The target was epoxyqueuosine reductase from Peptostreptococcaceae, a tRNA-modifying enzyme. Its binding site spanned helices and loops, with a few nonpolar residues set among many lysines and arginines.

Target sequence: MREFIKNTIVEFIDKYCKENNLENIWEEPIVGFADANSKYISNLKNIVVDCHYLPSDYLKNPKIIVSYFLPFKREIGKSNDFKGPTSSKWSNAYKVTNKMAQEINKYMILKIEEKGYRGANPTDIDVFDYSILKSKWSQRHIAYAAGIGTFGINNMLISDVGSCGRYFSIVTDLDVKPDKPIKEERCKYKIDKTCGVCVKKCEVGALTYESFDRFKCSKNCKKNVEVFGVDVCGKCVVELPCSYRKPIK

Starting minibinder sequence: QNVSEDDHDFFKKIYSKLYDDDGELKLDLTEDEARRLKRIWDKGGETFFAVWMYPEEVEALREFLKKVNQ

Predicted structure:
């Protein structure tokens, strides 16, 4: 079952790129399986935002959250590694990946249903709360619960292949043994304060060594909406020691 | 920390050339690249490279740079 899910995602990406005449801009996906009924998942209301959804809001008797990470190829991140506006290549990658992930989720649910299981796409509706700038379905916290990675100080999840990419998920009743969160700390700054490259790349002071000002970051990201129609920045994610690999062995 | 912005930009340009397709340290540099990297080492030393590289990679780089003429 685990290999079937990964192969389904890989096969769909290849088909999607061919059918839409799109360059494949991603590395091999990483898939994890969170326990939909864990105390950690039910506690996301306290960790993220009190209105955070539960798996049971999407599916009766859920068992698993399938979480997957789509790493970007390095040239995508390199394109955004300069002082100034967000690059067109980064903006396009963000937009294309989000659109493709909705189609991945539909295809994956179809394949799961063919095997006699059920699935729901939690992002069929907009889950972002614009008044507090927090998600009601946090992909990164779910990926953490699925054992895919651990957080850096930039609030990005550091997977086995780094943090540069996008996270997505579906809720399902698949019969799969859940993964457990990784206990290993992967951020050099969190271990001994010897890094901080991501903080130095934030041009607007939203990300500091002590905190993250979501509103200041959002104000900067909205400038990119005016230029490329995409609410994104990405400066503090690209070309870090943790962008494309674990920074600590 | 005397590593300049130009030095950072240079390091970023050659960083992927330090590794092979399997992610193992390769150090396949031209003479000019190696000399520039040695000048960065002399300014920032092990501390600069330790942010980006594993300890065993930093040791390999140190041994490589000992052989570089400036």
């Amino acid at each position: 079952m685990r290999e079937f899910i990964k192969n389904t995602i890989v096969e769909f990406i290849d088909k999607y790129c061919k059918e839409n005449n799109l360059e494949n801009i991603w590395e091999e996906p990483i898939v994890g399986f969170a326990d939909a009924n864990s105390k950690y998942i039910s506690n996301l209301k306290n960790i993220v935002v009190d209105c955070h959804y539960l798996p049971s809001d999407y599916l009766k008797n859920p068992k698993i959250i399938v979480s997957y990470f789509l790493p970007f190829k390095r040239e995508i991140g390199k394109s955004n590694d300069f002082k100034g506006p967000t690059s067109s290549k980064w903006s396009n990658a963000y937009k294309v990946t989000n659109k493709m992930a909705q189609e991945i989720n539909k295809y994956m649910i179809l394949k799961i249903e063919e095997k006699g299981y059920r699935g729901a796409n939690p992002t069929d509706i907009d889950v972002f709360d614009y008044s507090i700038l927090k998600s009601k379905w946090s992909q990164r916290h779910i990926a953490y619960a699925a054992g895919i990675g651990t957080f850096g100080i930039n609030n990005m999840l550091i997977s086995d292949v780094g943090s540069c990419g996008r996270y997505f998920s579906i809720v399902t009743d698949l019969d799969v043994k859940p993964d457990k969160p990784i206990k290993e700390e992967r951020c050099k700054y969190k271990i001994d304060k010897t890094c901080g490259v991501c903080v130095k790349k934030c041009e607007v002071g939203a990300l500091t060594y002590e905190s993250f000002d979501r509103f200041k970051c959002s104000k900067n990201c909205k400038k990119n909406v005016e230029v490329f129609g995409v609410d994104v920045c990405g400066k503090c994610v690209v070309e870090l020691p943790c962008s494309y690999r674990k920074p600590i062995k | 920390q005397n590593v300049s912005e130009d030095d950072h930009d240079f390091f970023k340009k050659i960083y992927s050339k330090l590794y092979d397709d399997d992610g193992e340290l390769k150090l396949d540099l031209t003479e000019d690249e190696a000399r520039r990297l040695k000048r960065i080492w002399d300014k920032g030393g092990e501390t600069f490279f330790a942010v980006w590289m594993y300890p065993e990679e930093v040791e390999a780089l140190r041994e490589f740079l000992k052989k570089v003429n400036q």

All structures and changes in binding were computed, and none was measured experimentally. Each variant was made from the best design so far, called the template. Swaps were confined to the 70-residue binder, and every residue numbered above 70 belongs to the target.

## Variant 1

Glutamine was put in place of Glu5 and tryptophan in place of Glu57, which had formed salt bridges with target Lys83 and Arg245, respectively. Predicted binding was weaker. The binder could not be placed reliably. Losing two acids beside a basic surface probably hurt, though their effects were not separated.

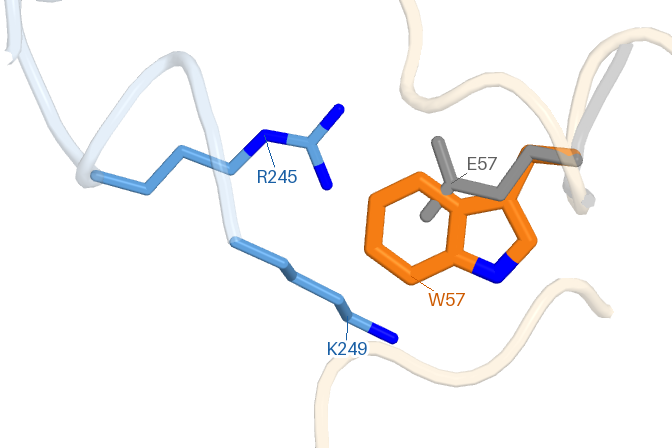
Tryptophan (orange) in place of Glu57 (gray), overlaid on the template's pose, with target Arg245 and Lys249 (blue). Dashes in these pictures mark polar contacts in a single prediction; the text counts only contacts that most of the models share.

## Variant 2

This variant had glutamine in place of Tyr54, a loop residue that lay against target Arg245, Pro247, Ile248 and Lys249 and hydrogen-bonded to the Lys246 backbone. It was predicted to bind more weakly, and its position was uncertain. Glutamine can form hydrogen bonds, but presumably could not replace the ring's broad packing surface.

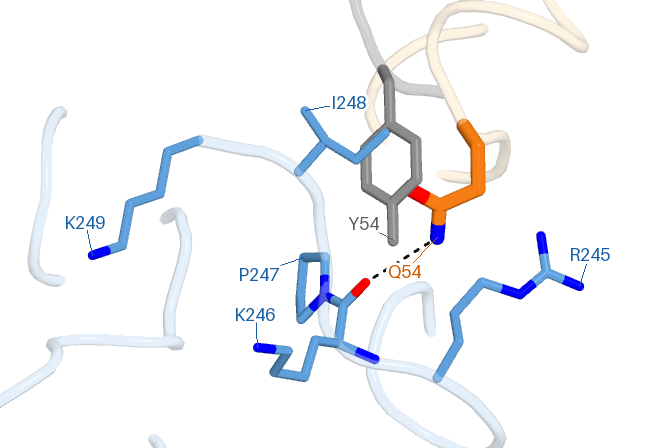
Glutamine in place of Tyr54, with target Arg245 through Lys249.

## Variant 3

Helix 1 received tyrosine in place of His8, which had no consistent target contact. Predicted binding was stronger, and the variant became the template. Tyr8 only grazed target Val197, so contacts explained little of the gain.

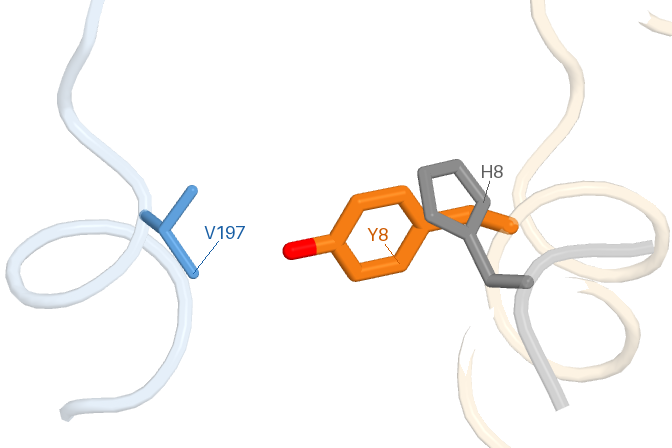
Tyrosine in place of His8, with target Val197.

## Variant 4

Leucine was tried in place of Tyr8, at the edge of target Val197. The variant was predicted to bind much more weakly, and no dependable complex emerged. Since both histidine and tyrosine did better, a flat ring may matter more here than hydrophobicity alone.

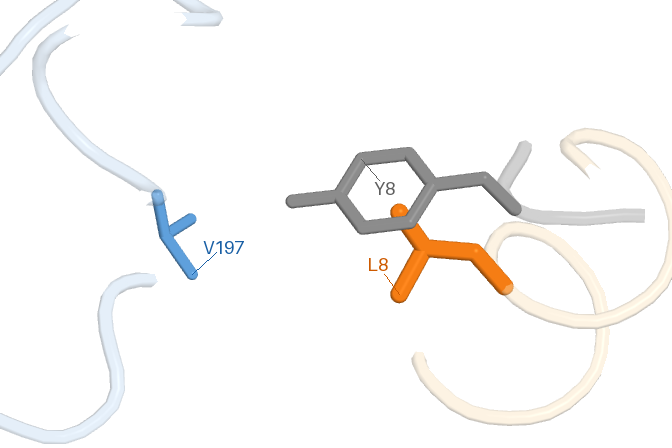
Leucine in place of Tyr8, with target Val197.

## Variant 5

Glutamine in place of Tyr54 was combined with isoleucine in place of Glu57. The tyrosine had rested along the target's C-terminal loop, where the glutamate paired with Arg245. Predicted binding was far weaker, with no settled orientation. The swaps probably removed packing and charge pairing from the same stretch of target.

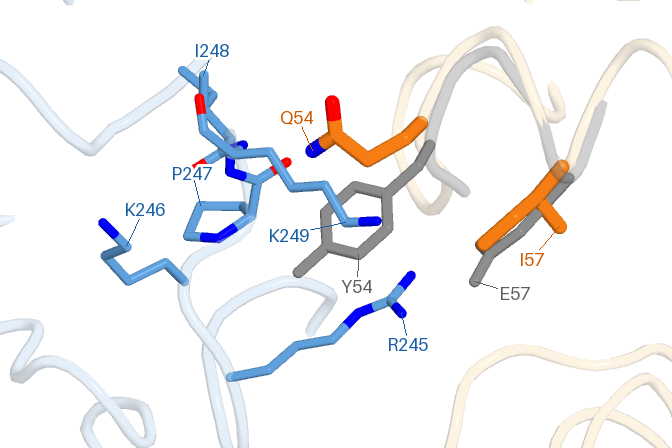
Glutamine in place of Tyr54 and isoleucine in place of Glu57, overlaid on the template's pose, with target Arg245 through Lys249.

## Variant 6

The swaps were methionine in place of Tyr15, which brushed target Arg74 and Arg245, and leucine in place of Val51, which touched Cys195 and hydrogen-bonded to Lys188 through its backbone. This design was predicted to bind more weakly. Met15 only skimmed Arg74, while Leu51 kept Cys195 but lost the hydrogen bond. That loss may have contributed, although neither swap was tested alone.

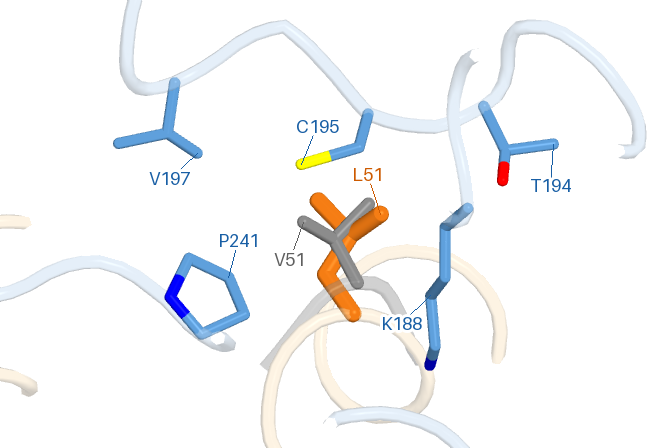
Leucine in place of Val51, with target Lys188, Thr194, Cys195, Val197 and Pro241.

## Variant 7

Helix 1 took methionine in place of Lys12 and arginine in place of Lys13. Lys12 had paired with target Asp81 but sat near the like charge of Lys201, whereas Lys13 had no regular partner. The variant was predicted to bind more tightly, and both swaps entered the template.

Met12 nestled against target Val197, Lys200 and Lys201, while Arg13 stayed free. Binder Tyr8, Ser16 and Val51 gained contacts with Lys200, Glu239 and Thr194, respectively, and Trp52 lost Leu240. Methionine plausibly relieved repulsion and suited the hydrocarbon stems of the lysines, but its share of the gain was not isolated.

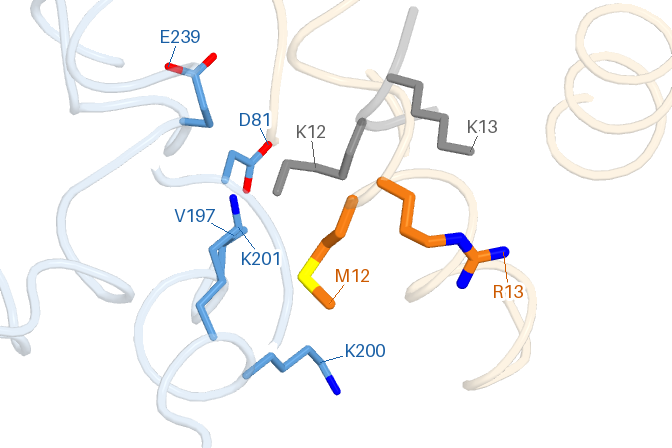
Methionine in place of Lys12 and arginine in place of Lys13, with target Asp81, Val197, Lys200, Lys201 and Glu239.

## Variant 8

Valine in place of Ile14 and alanine in place of Lys26 altered two positions without lasting target contacts. Predicted binding was weaker. Neither new residue engaged the target. Binder Glu5 and Trp52 regained Lys83 and Leu240, but Tyr8 left Lys200, and Met12 left both Lys200 and Lys201, suggesting an indirect shift of helix 1.

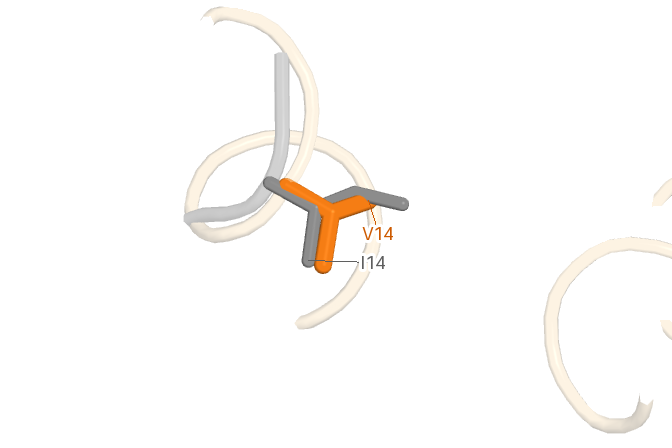
Valine in place of Ile14, with the template overlaid on the variant's pose.

## Variant 9

Helix 3 carried serine in place of Glu46, which had no stable target partner, and asparagine in place of Ala50, whose backbone hydrogen-bonded to target Lys188. The pair gave weaker predicted binding. Ser46 remained unengaged and Asn50 kept the bond. Binder Glu5 and Trp52 gained contacts, but these apparently did not offset the separation of Tyr8 and Met12 from the target lysines.

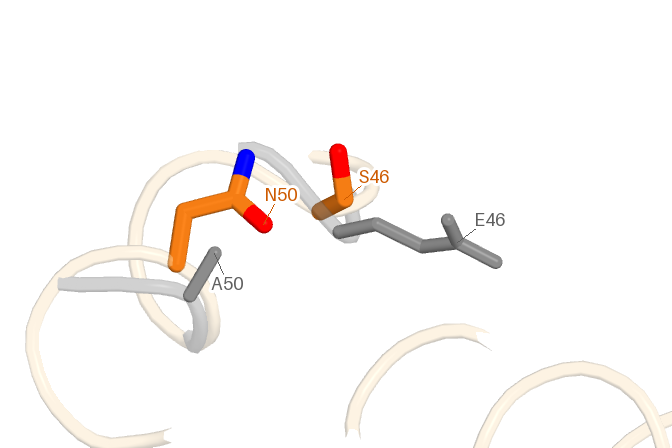
Asparagine in place of Ala50 and serine in place of Glu46.

## Variant 10

Arginine went in place of Tyr15 and asparagine in place of Ser16. Both original residues had touched target Glu239, and Ser16 also met Lys78. The resulting binder was predicted to bind more weakly. Arg15 formed a salt bridge with Glu239 but approached the positive Arg74, to which Asn16 hydrogen-bonded. Repulsion, together with lost lysine packing at Tyr8 and Met12, may have outweighed the new bonds.

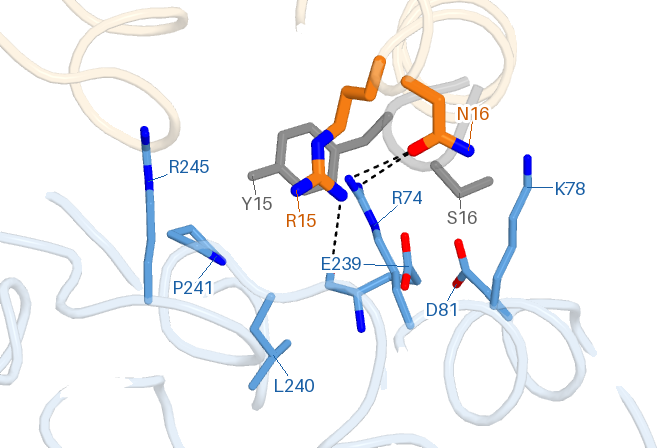
Arginine in place of Tyr15 and asparagine in place of Ser16, with target residues including Arg74, Lys78 and Glu239.

## Variant 11

Glutamine in place of Glu33, which made no regular target contact, accompanied serine in place of Ala50, the backbone partner of target Lys188. Predicted binding was weaker. Ser50 retained the bond and Gln33 stayed free, leaving the result unexplained by contacts.

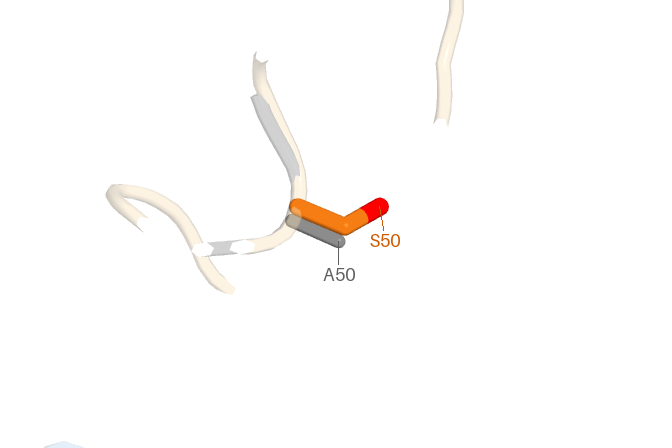
Serine in place of Ala50.

## Variant 12

Alanine was introduced in place of Tyr8, which now leaned on target Lys200, and isoleucine in place of Asp20, which grazed Arg74 and Lys78. Predicted binding was much weaker, and the binder's placement was unreliable. This fitted the ring preference suggested by variant 4, although removing an acid near two basic residues could also have mattered.

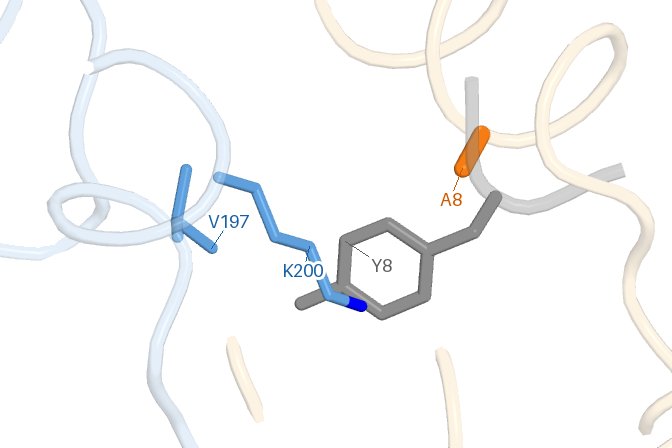
Alanine in place of Tyr8, with target Val197 and Lys200.

## Variant 13

Asparagine in place of Ala50, beside target Lys188, was next tested alone. It was predicted to bind more weakly. The backbone bond survived and contacts with target Lys83 and Glu239 appeared, but Tyr8 and Met12 lost their lysine packing. Alanine favors helices more than asparagine or serine does, which might account for the results at this position.

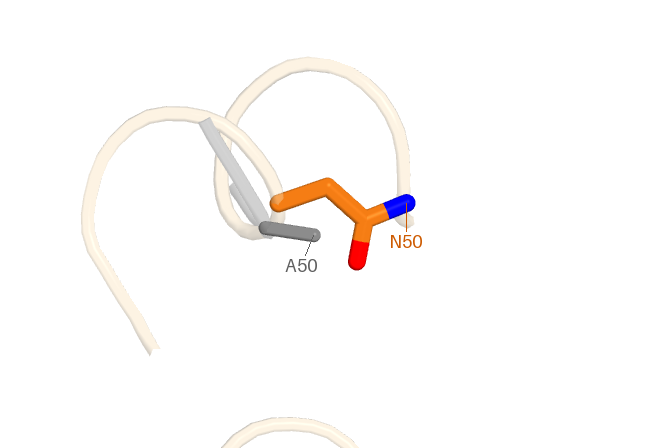
Asparagine in place of Ala50.

## Variant 14

The sole swap was tyrosine in place of Glu57, the helix 4 partner of target Arg245. Predicted binding was far weaker, with no trustworthy arrangement of the two chains. Taken with the tryptophan and isoleucine variants, this suggested that bulk could not substitute for the salt bridge.

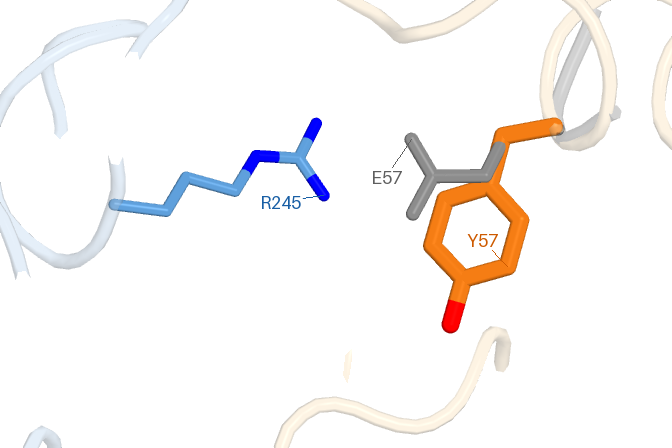
Tyrosine in place of Glu57, overlaid on the template's pose, with target Arg245.

## Variant 15

Tryptophan in place of Tyr54 was paired with glutamine in place of Glu57. Both originals had contacted target Arg245, and Tyr54 also met Lys249 and the Lys246 backbone. The variant was predicted to bind much more weakly, and its interface could not be defined. Glutamine lacks the charge and tryptophan lacks the hydroxyl, so either conservative swap could have been responsible.

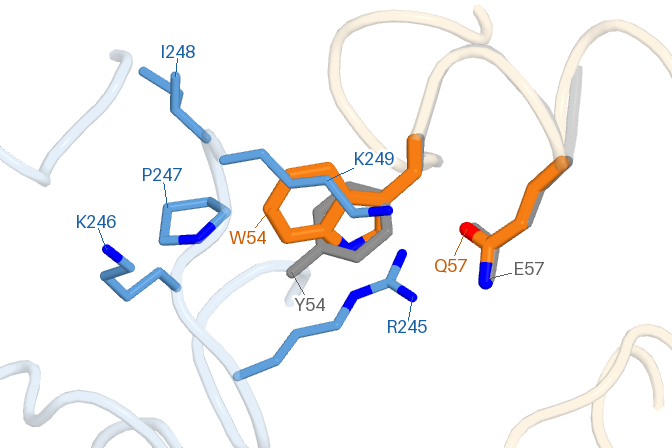
Tryptophan in place of Tyr54 and glutamine in place of Glu57, overlaid on the template's pose, with target Arg245 through Lys249.

## Variant 16

This design had glutamine in place of Asp9 and lysine in place of Arg62, neither of which had consistently touched the target. Predicted binding was weaker. The new residues also stayed free. Binder Tyr15, Ser16 and Trp52 gained contacts, but Tyr8 and Met12 again left the target lysines, which may have been the greater cost.

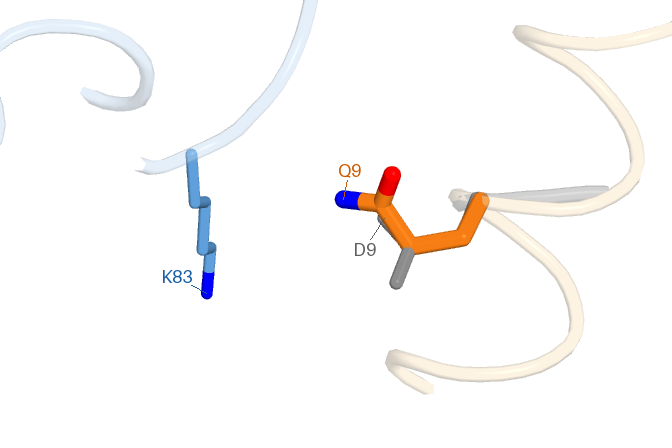
Glutamine in place of Asp9, with target Lys83 and the template overlaid on the variant's pose.

## Variant 17

Phenylalanine went in place of loop residue Leu27 and glutamate in place of Lys66 in helix 4, both without regular target contacts. The variant was predicted to bind more tightly and became the template. No new contacts explained this. Better internal packing or a more negative charge facing a basic site were possible reasons.

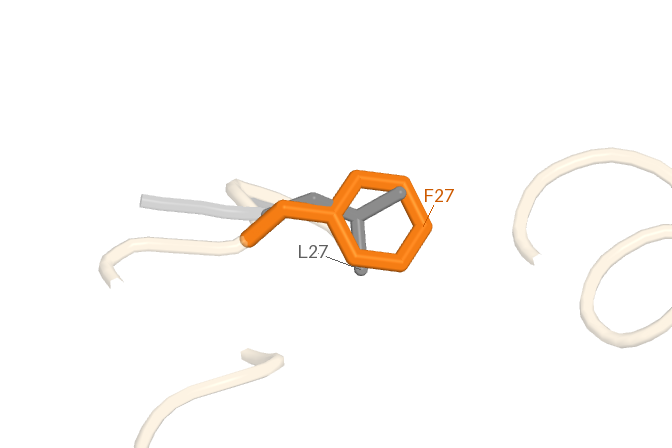
Phenylalanine in place of Leu27.

## Variant 18

Aspartate was tried in place of Glu56, which formed a salt bridge with target Lys249. Predicted binding was weaker, although Asp56 kept the bridge. The shorter side chain may have paired less comfortably or been less suited to helix 4.

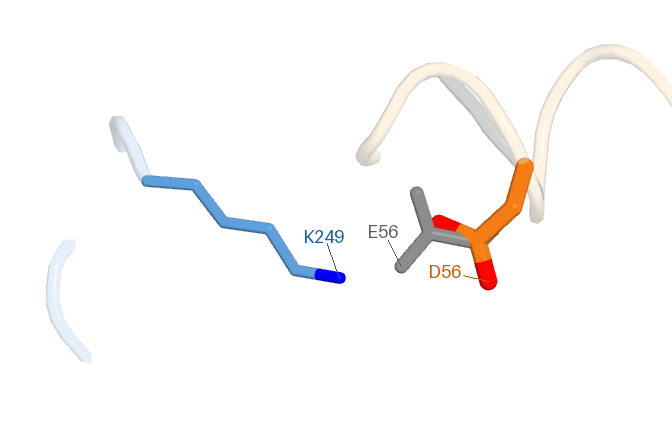
Aspartate in place of Glu56, with target Lys249.

## Final design and target preferences

Variant 17 was the best design and was predicted to bind far more tightly than the start, with a confidently modelled interface. It carried five swaps, which introduced Tyr8, Met12, Arg13, Phe27 and Glu66.

Final sequence: QNVSEDDYDFFMRIYSKLYDDDGELKFDLTEDEARRLKRIWDKGGETFFAVWMYPEEVEALREFLEKVNQ

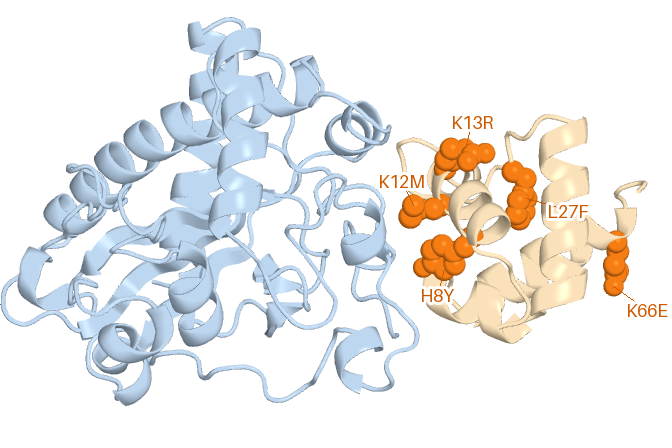
The final complex, with the target pale blue, the binder pale orange and side chains differing from the start as orange spheres.

At the target's C-terminal loop, the predictions favored binder Tyr54 for packing and hydrogen bonding, Glu57 for pairing with Arg245, and glutamate over aspartate at position 56, opposite Lys249. In helix 1 they favored an aromatic ring at position 8 and, alongside Arg13, an uncharged methionine at position 12, which together covered target Val197, Lys200 and Lys201. Binder Tyr15 and Ser16 supported the interface at Glu239. In helix 3, the backbones of Ala50 and Val51 held target Lys188, while Trp52, never varied, lay against Val197 and Pro241.

The predictions disfavored neutralizing Glu57, removing the ring at position 8 or 54, and putting polar residues in place of Ala50. Swaps that drew Tyr8 and Met12 away from the target lysines also gave weaker predicted binding, even when they added contacts elsewhere.